# Mutational analysis of a nanobody designed against a DUF2969 protein

The starting design was a 115-residue nanobody (VHH) modelled against the strands of a DUF2969 domain-containing protein from Enterococcaceae.

Target sequence: MKKNKDIEVRIEETKKTISGSTYDVTELYIGKKKIGEVLAYGPKEFQSFMDNEELGASKSLDLAIESIIRQWNLHE

Starting design: QLQLVESGGGLVQAGGSMRLSCAASRNVRFYLVGWHRQAPGKQRELVAKIVGSNIDYADSVKGRFTISRDNTKNTVYLQMNSLKVEDTAVYYCAAYDFARDEDYWGQGTQVTVSS

Modelled complex:
Amino acid sequence: MKKNKDIEVRIEETKKTISGSTYDVTELYIGKKKIGEVLAYGPKEFQSFMDNEELGASKSLDLAIESIIRQWNLHE
Amino acid sequence: QLQLVESGGGLVQAGGSMRLSCAASRNVRFYLVGWHRQAPGKQRELVAKIVGSNIDYADSVKGRFTISRDNTKNTVYLQMNSLKVEDTAVYYCAAYDFARDEDYWGQGTQVTVSS
Repeated sequence: MKKNKDIEVRIEETKKTISGSTYDVTELYIGKKKIGEVLAYGPKEFQSFMDNEELGASKSLDLAIESIIRQWNLHE
Repeated sequence: QLQLVESGGGLVQAGGSMRLSCAASRNVRFYLVGWHRQAPGKQRELVAKIVGSNIDYADSVKGRFTISRDNTKNTVYLQMNSLKVEDTAVYYCAAYDFARDEDYWGQGTQVTVSS
């Protein structure tokens, strides 16, 4: 198992406005490559995405980010 | 591509009820799905939306309209109660795919509320 602490993940925070509602977006990068993003659907619902596919929902932003990093490590 | 087909519209008397259906060609449980309406000469407005377990309504329909989703049928519903003449409009189903940044719209269904 490749250790997570060896990977430098950069976080970019932005917003998407869809149908008059603003959603917080957290984008994850390694170098110049976007490896995934998290959409805040609500206070306790964070949807993770990788490679234009749904990865899963989490109850916190930290857990949603961890799910992306875990999935990325499995591909390495 | 995702296809959306609305149904259930028609003529109804004020105070009546009607349910609209939006049949999707595939599962939309991770999409932002919304009902919009456009009355003649007015701008299209969001009526109700659902994303994950989160639901929101326009103030003008709160307490009268209910959005729901049946993932086994790939269908989103709009239950409209206590209808008013002001609810007369073409109702559109729309879905936004956050993963692909793509927006999809149905052709609309007419709802006419008579006094």

Residues are numbered sequentially along each chain, without an antibody numbering scheme. In the binder's first loop, CDR1, Phe30 lay against target Gln47 and Glu54. In CDR2, Ser53 and Asn54 hydrogen-bonded to target Glu45, and in CDR3, Phe98 rested among target Tyr23, Leu39, Tyr41 and Phe49.

All structures, and all gains or losses in binding, were computed rather than measured. Each trial mutated the best design so far, termed the parent sequence.

## Trial 1: Y96I and R100N

These mutations replaced Tyr96, which packed against target Ile18, and Arg100, which hydrogen-bonded to the backbone of target Asn52. In predicted binding, the variant was severely impaired. It could not be placed reliably on the target, so no contacts were available to explain the loss.

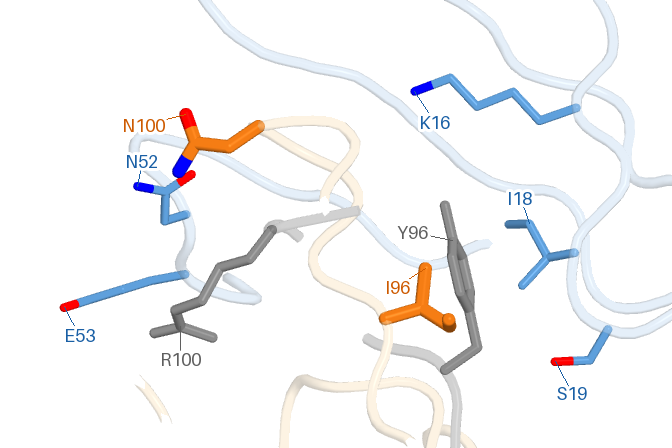
Y96I and R100N, with old side chains gray, new ones orange, and target residues including Ile18 and Asn52 blue. In every panel, a dashed line is a polar contact in that particular model; the description keeps to bonds found in a majority of the models.

## Trial 2: N54D and R100F

Binder Asn54 had hydrogen-bonded to target Glu45 and the Tyr41 backbone, and binder Arg100 to the target Asn52 backbone. Computed binding by the variant trailed far behind that of the parent sequence. No dependable pose emerged. An aspartate beside target Glu45 may have been repelled, although N54D was not tested alone.

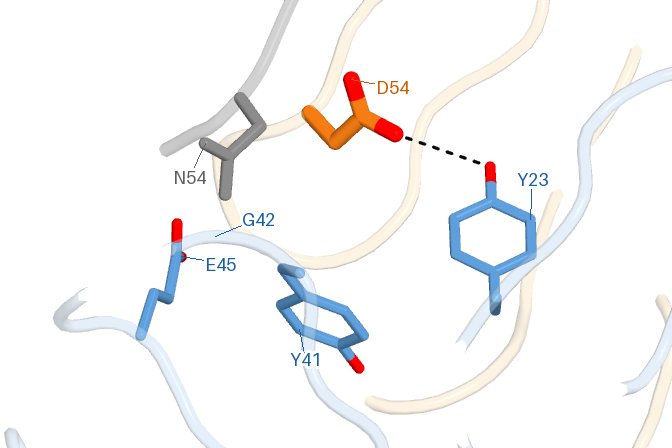
N54D with target Tyr41, Gly42 and Glu45.

## Trial 3: S53K, F98Y and A99H

Ser53 had bonded to target Glu45, Phe98 had occupied the hydrophobic patch, and Ala99 had touched target Phe49 and Asn52. The mutations were expected to leave the nanobody binding far less tightly. The pose shifted: Lys53 made no steady contact, Tyr98 left target Tyr23 and Tyr41 and bonded to target Glu37, and His99 bonded to the target Asn52 backbone. The new bonds apparently did not compensate for those lost.

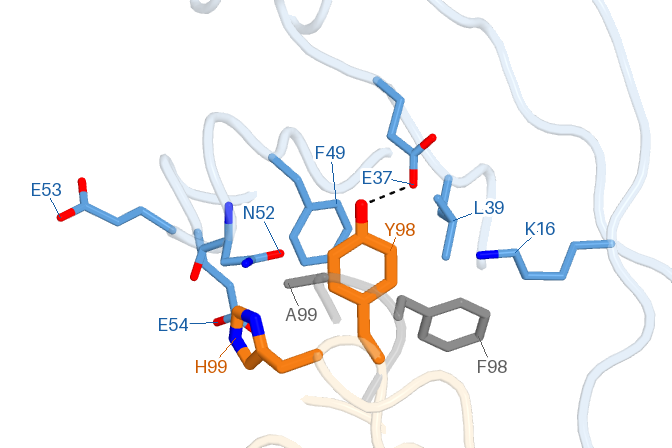
F98Y and A99H with target Glu37, Leu39, Phe49 and Asn52.

## Trial 4: F30Y, L32M and R100T

Phe30 had packed against target Gln47 and Glu54, Leu32 against target Ile18 and Tyr23, and Arg100 had bonded to target Asn52. When the mutations were introduced, predicted binding improved, and the variant became the parent sequence.

Tyr30 additionally reached target Phe49, Met32 kept the leucine's partners, and Thr100 rested against target Asn52. Binder Asp101 gained a salt bridge to target Lys16, while binder Asp97 no longer sat near the like-charged target Glu54. Broader packing and better charge pairing may both have helped, but no single mutation could be credited.

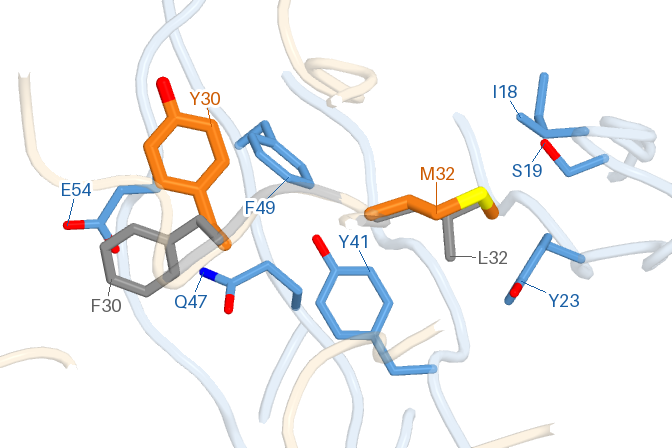
F30Y and L32M with target Ile18, Tyr23, Gln47, Phe49 and Glu54.

## Trial 5: Y30M, M32V and Y96M

Tyr30 had spanned target Gln47, Phe49 and Glu54, while Met32 and Tyr96 both touched target Ile18. With these mutations in place, the nanobody was predicted to bind much worse. Val32 and Met96 kept their partners, but Met30 moved to target Phe49 and Asn52, losing the backbone bond to target Tyr41. Binder Phe98 and Ala99 left target Phe49, suggesting that CDR3 packing had been disrupted.

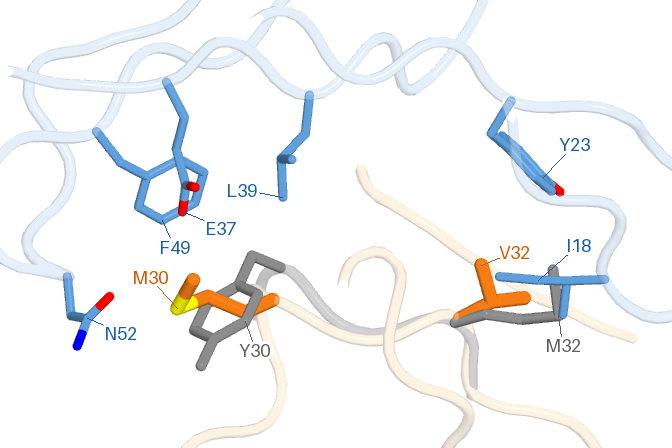
Y30M and M32V with target Ile18, Tyr23, Phe49 and Asn52, the old binder overlaid on the new pose.

## Trial 6: M32L and Y96H

Met32 and Tyr96 had shared target Ile18, with Met32 also touching target Tyr23. The mutant showed enhanced computed binding and was carried forward. Both replacements retained these contacts, while binder Phe98 gained target Ile18 and binder Ala99 gained target Glu53. The smaller ring at position 96 may have let CDR3 settle closer, though its effect was not separated from that of M32L.

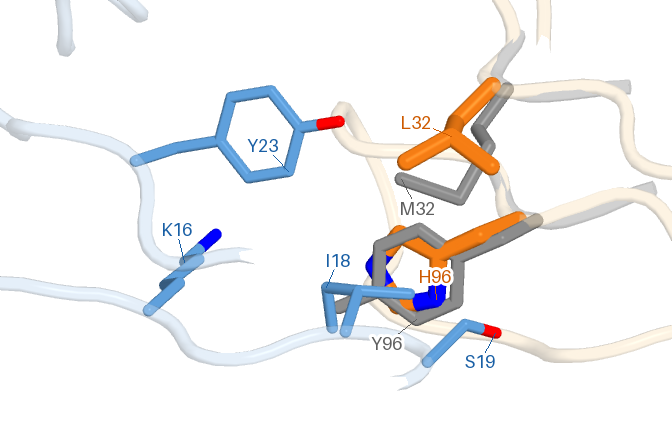
M32L and Y96H with target Ile18 and Tyr23.

## Trial 7: F98W and T100N

Phe98 had covered the hydrophobic patch, and Thr100 had leaned on target Asn52. In terms of modelled binding, the variant was greatly impaired. Trp98 kept the phenylalanine's partners and added target Lys16, but Asn100 only grazed target Asn52, and Ala99 lost target Glu53. The bulkier ring may have unsettled the neighbouring loop despite its wider reach.

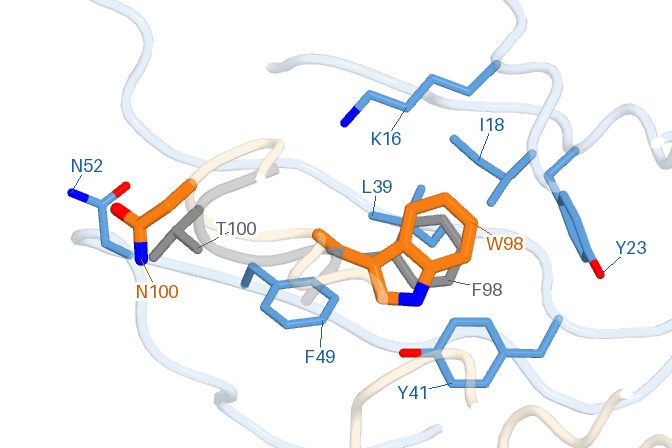
F98W and T100N with target Lys16, Tyr23, Leu39, Phe49 and Asn52.

## Trial 8: N54V and T100N

Asn54 had linked target Glu45 and the Tyr41 backbone, and Thr100 had contacted target Asn52. Predicted binding by the variant fell short of that of the parent sequence. Val54 packed against target Tyr41, but its side chain could not hydrogen-bond. Asn100 bonded to the target Asn52 backbone, while Asp101 lost its salt bridge. The polar losses probably outweighed the gain.

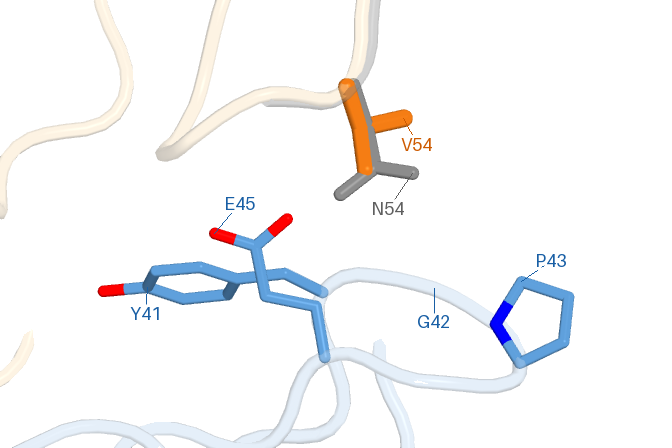
N54V with target Tyr41 and Glu45.

## Trial 9: K49F, G52H and D101W

Binder Lys49 had bonded to target Tyr23, Gly52 had brushed target Tyr41 and Glu45, and Asp101 had paired with target Lys16. By prediction, the mutations left binding much weaker. No credible arrangement was found. Lost polar partners or crowding by the new rings could each have been responsible.

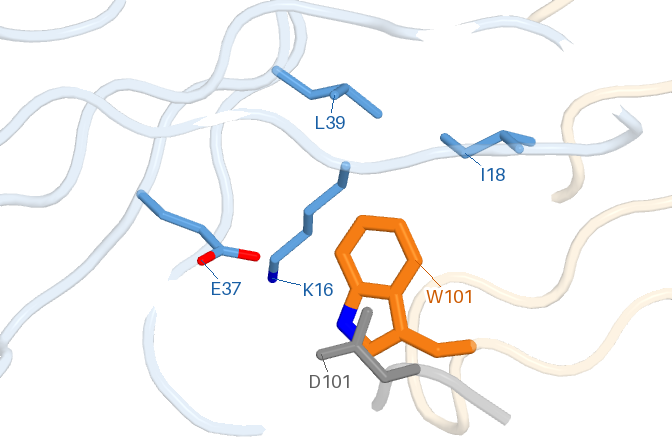
D101W with target Lys16, Ile18, Glu37 and Leu39.

## Trial 10: V51A, H96F and F98V

Val51 had rested on target Tyr23 and Tyr41, His96 on target Ile18, and Phe98 across the hydrophobic patch. When these mutations entered the parent sequence, computed binding weakened sharply. The binder's position was uncertain. Shrinking both Val51 and Phe98 plausibly left the target's tyrosines poorly covered.

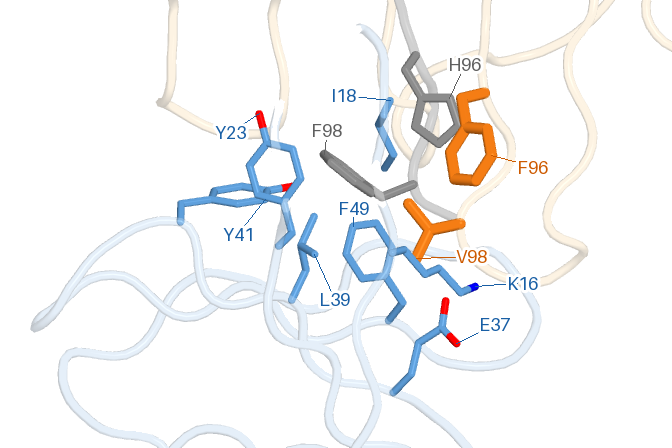
F98V and H96F with target Ile18, Tyr23, Leu39, Tyr41 and Phe49.

## Trial 11: Y30F and H96Y

These mutations restored starting residues in place of Tyr30, on target Gln47, Phe49 and Glu54, and His96, on target Ile18. With both in place, the nanobody was expected to bind far worse. Tyr96 still touched target Ile18, but Phe30 lost target Phe49 and Ala99 lost target Glu53. This reversed contacts gained in trials 4 and 6, suggesting that Tyr30, His96 or both supported a closer fit.

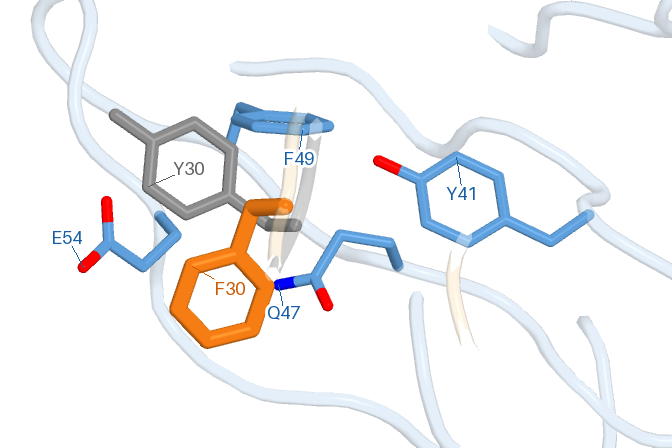
Y30F with target Tyr41, Gln47, Phe49 and Glu54.

## Trial 12: Y31M and L32M

Tyr31 had no lasting target contact, whereas Leu32 touched target Ile18 and Tyr23. The mutant's predicted binding was enhanced, and it became the parent sequence. Met31 likewise made no steady contact, and Met32 extended to target Ser19. However, binder Lys49 lost its bond to target Tyr23, and Phe98 lost target Ile18. These mixed changes did not clearly explain the gain.

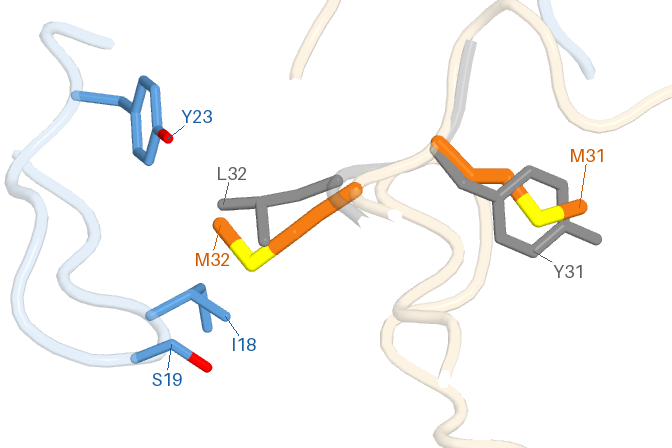
L32M and Y31M with target Ile18, Ser19 and Tyr23.

## Trial 13: Y30V and F98R

Binder Tyr30 and Phe98 had both packed against target Phe49 and its neighbours. As to computed binding, the variant was heavily impaired. Modelling gave no trustworthy complex. Removing both rings and bringing a charge to a hydrophobic patch was a likely cause.

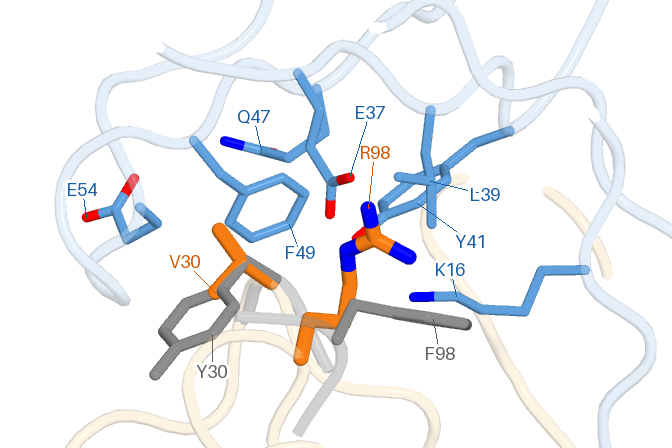
F98R and Y30V overlaid on the earlier design's pose, with target Leu39, Tyr41, Gln47 and Phe49.

## Trial 14: Y30N and K49H

Tyr30 had combined ring packing with a backbone bond to target Tyr41, and Lys49 had bonded to target Ser21. Modelled binding by the variant lagged far behind that of the parent sequence. Asn30 touched only target Glu54, His49 bonded to target Tyr23 instead, and binder Arg29 lost a salt bridge to target Glu54. The small, polar asparagine probably anchored CDR1 poorly.

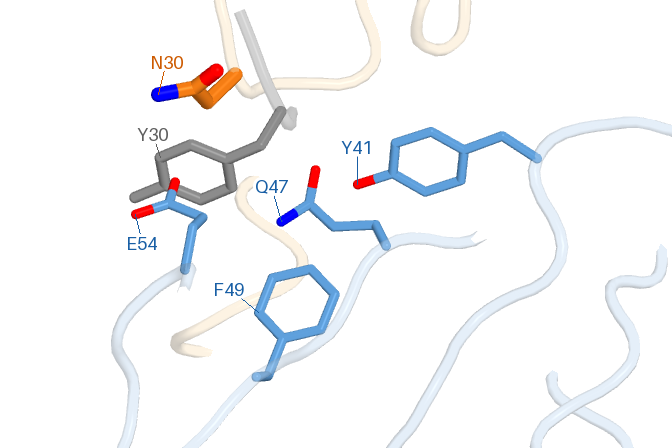
Y30N with target Tyr41, Gln47, Phe49 and Glu54.

## Trial 15: Y30L, G52L and N54D

Binder Tyr30 and Asn54 had hydrogen-bonded to target Tyr41, Asn54 also to target Glu45, and Gly52 had skimmed both target residues. The mutations were predicted to leave the nanobody far more loosely bound. As in the earlier N54D trial, the pose was unresolved. This fitted repulsion from target Glu45, although the lost ring or added bulk could also have contributed.

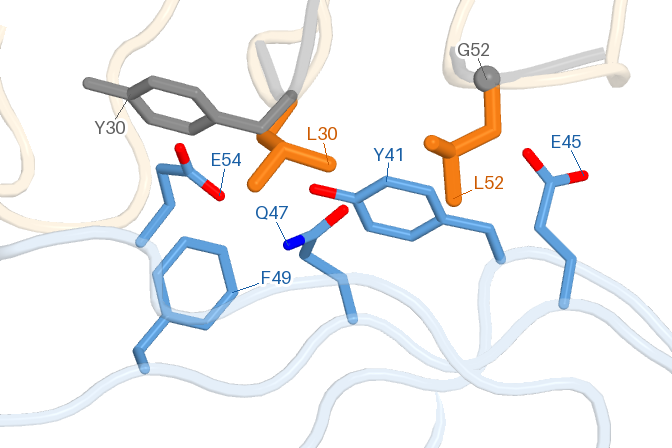
Y30L and G52L overlaid on the earlier design's pose, with target Tyr41, Glu45 and Phe49.

## Trial 16: V51Y and G52A

Val51 had sat against target Tyr23 and Tyr41, with Gly52 just reaching target Tyr41 and Glu45. When both were mutated, expected binding weakened greatly. The variant had no reliable placement. Both mutations added volume, suggesting that this part of CDR2 had little spare room.

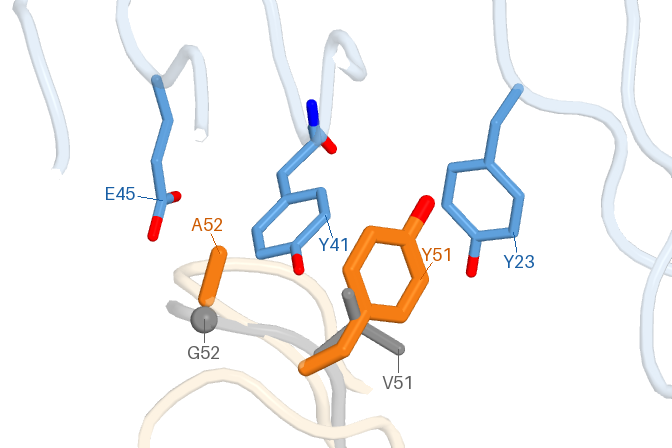
V51Y and G52A overlaid on the earlier design's pose, with target Tyr23, Tyr41 and Glu45.

## Trial 17: A99I and D101S

Ala99 had touched target Phe49, Asn52 and Glu53, and Asp101 had formed the salt bridge to target Lys16. With the pair in place, the nanobody was computed to bind worse. Ile99 found no additional partners, Ser101 scarcely reached target Lys16, and Tyr30 lost target Gln47. The missing charge pair was a plausible cause, as was the larger residue at position 99.

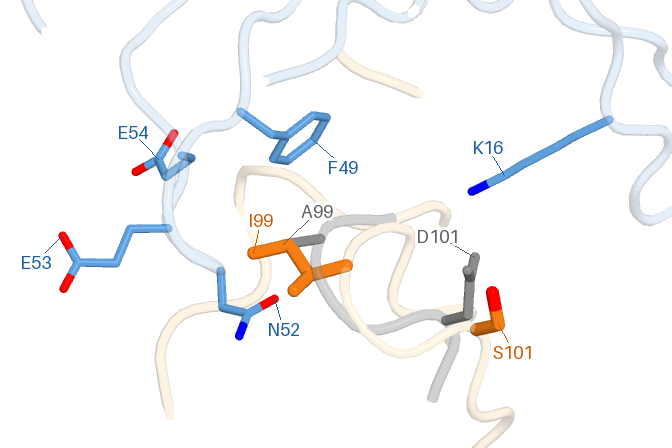
A99I and D101S with target Lys16, Phe49, Asn52 and Glu53.

## Trial 18: H96Y and A99L

His96 had contacted target Ile18, and Ala99 target Phe49, Asn52 and Glu53. The mutant showed diminished predicted binding. Both larger side chains kept the same partners, so the contacts did not account for the decline.

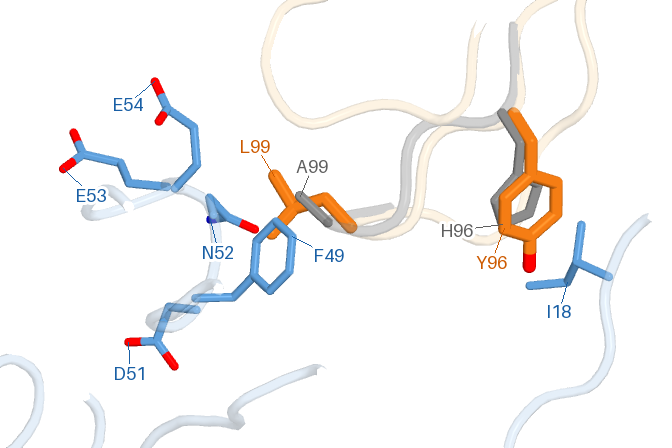
A99L and H96Y with target Ile18, Phe49, Asn52 and Glu53.

## Trial 19: R29V, V51L and A99L

Arg29 had paired with target Glu54, Val51 had touched target Tyr23 and Tyr41, and Ala99 target Phe49, Asn52 and Glu53. In modelled binding, the variant was strongly impaired. The leucines kept their predecessors' contacts, but Val29 made no steady contact. Phe98 lost target Tyr23 and Tyr41, and Tyr30 lost target Gln47. Extra bulk may have displaced these rings, compounding the loss of the salt bridge.

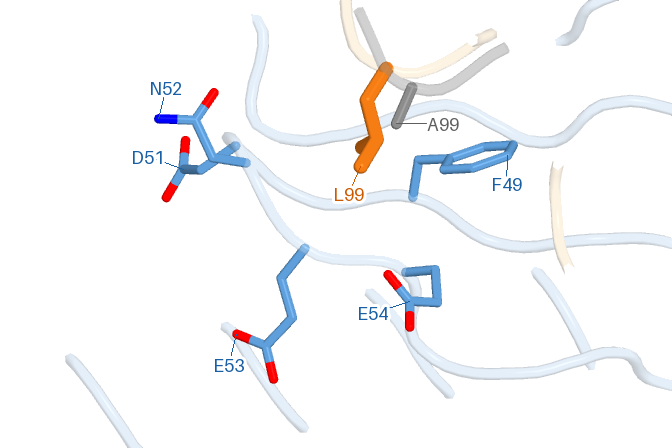
A99L with target Phe49, Asn52 and Glu53.

## Final design: F30Y, Y31M, L32M, Y96H and R100T

The best design came from trial 12 and combined its mutations with those retained from trials 4 and 6. It was predicted to bind far better than the starting design, with a confidently modelled interface.

Final sequence: QLQLVESGGGLVQAGGSMRLSCAASRNVRYMMVGWHRQAPGKQRELVAKIVGSNIDYADSVKGRFTISRDNTKNTVYLQMNSLKVEDTAVYYCAAHDFATDEDYWGQGTQVTVSS

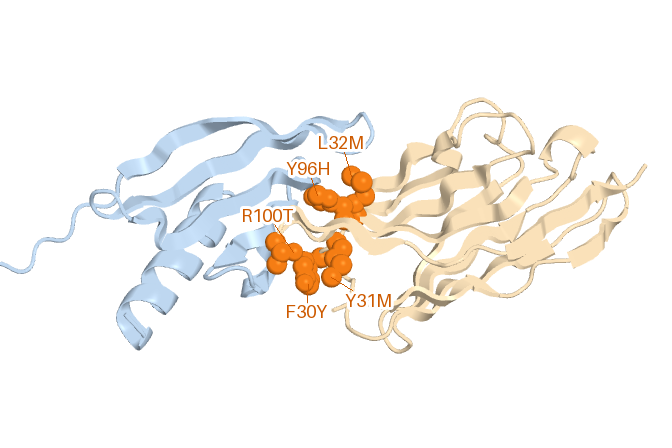
The final complex, with the target pale blue, the binder pale orange, and side chains that differ from the start as orange spheres.

The predictions favored two aromatic anchors: Phe98 on target Tyr23, Leu39, Tyr41 and Phe49, and Tyr30 across target Gln47, Phe49 and Glu54. Around them, they favored compact residues at binder positions 51, 52 and 99, with Met32 and His96 against target Ile18. The preferred polar contacts were hydrogen bonds from Ser53 and Asn54 to target Glu45 and from Lys49 to target Ser21, plus salt bridges from Arg29 to target Glu54 and from Asp101 to target Lys16.

The predictions disfavored variants that replaced either anchor, even with another aromatic residue, enlarged the compact positions, put an acid beside target Glu45, or removed a salt bridge. Because every trial combined mutations, these preferences for individual positions remain inferences.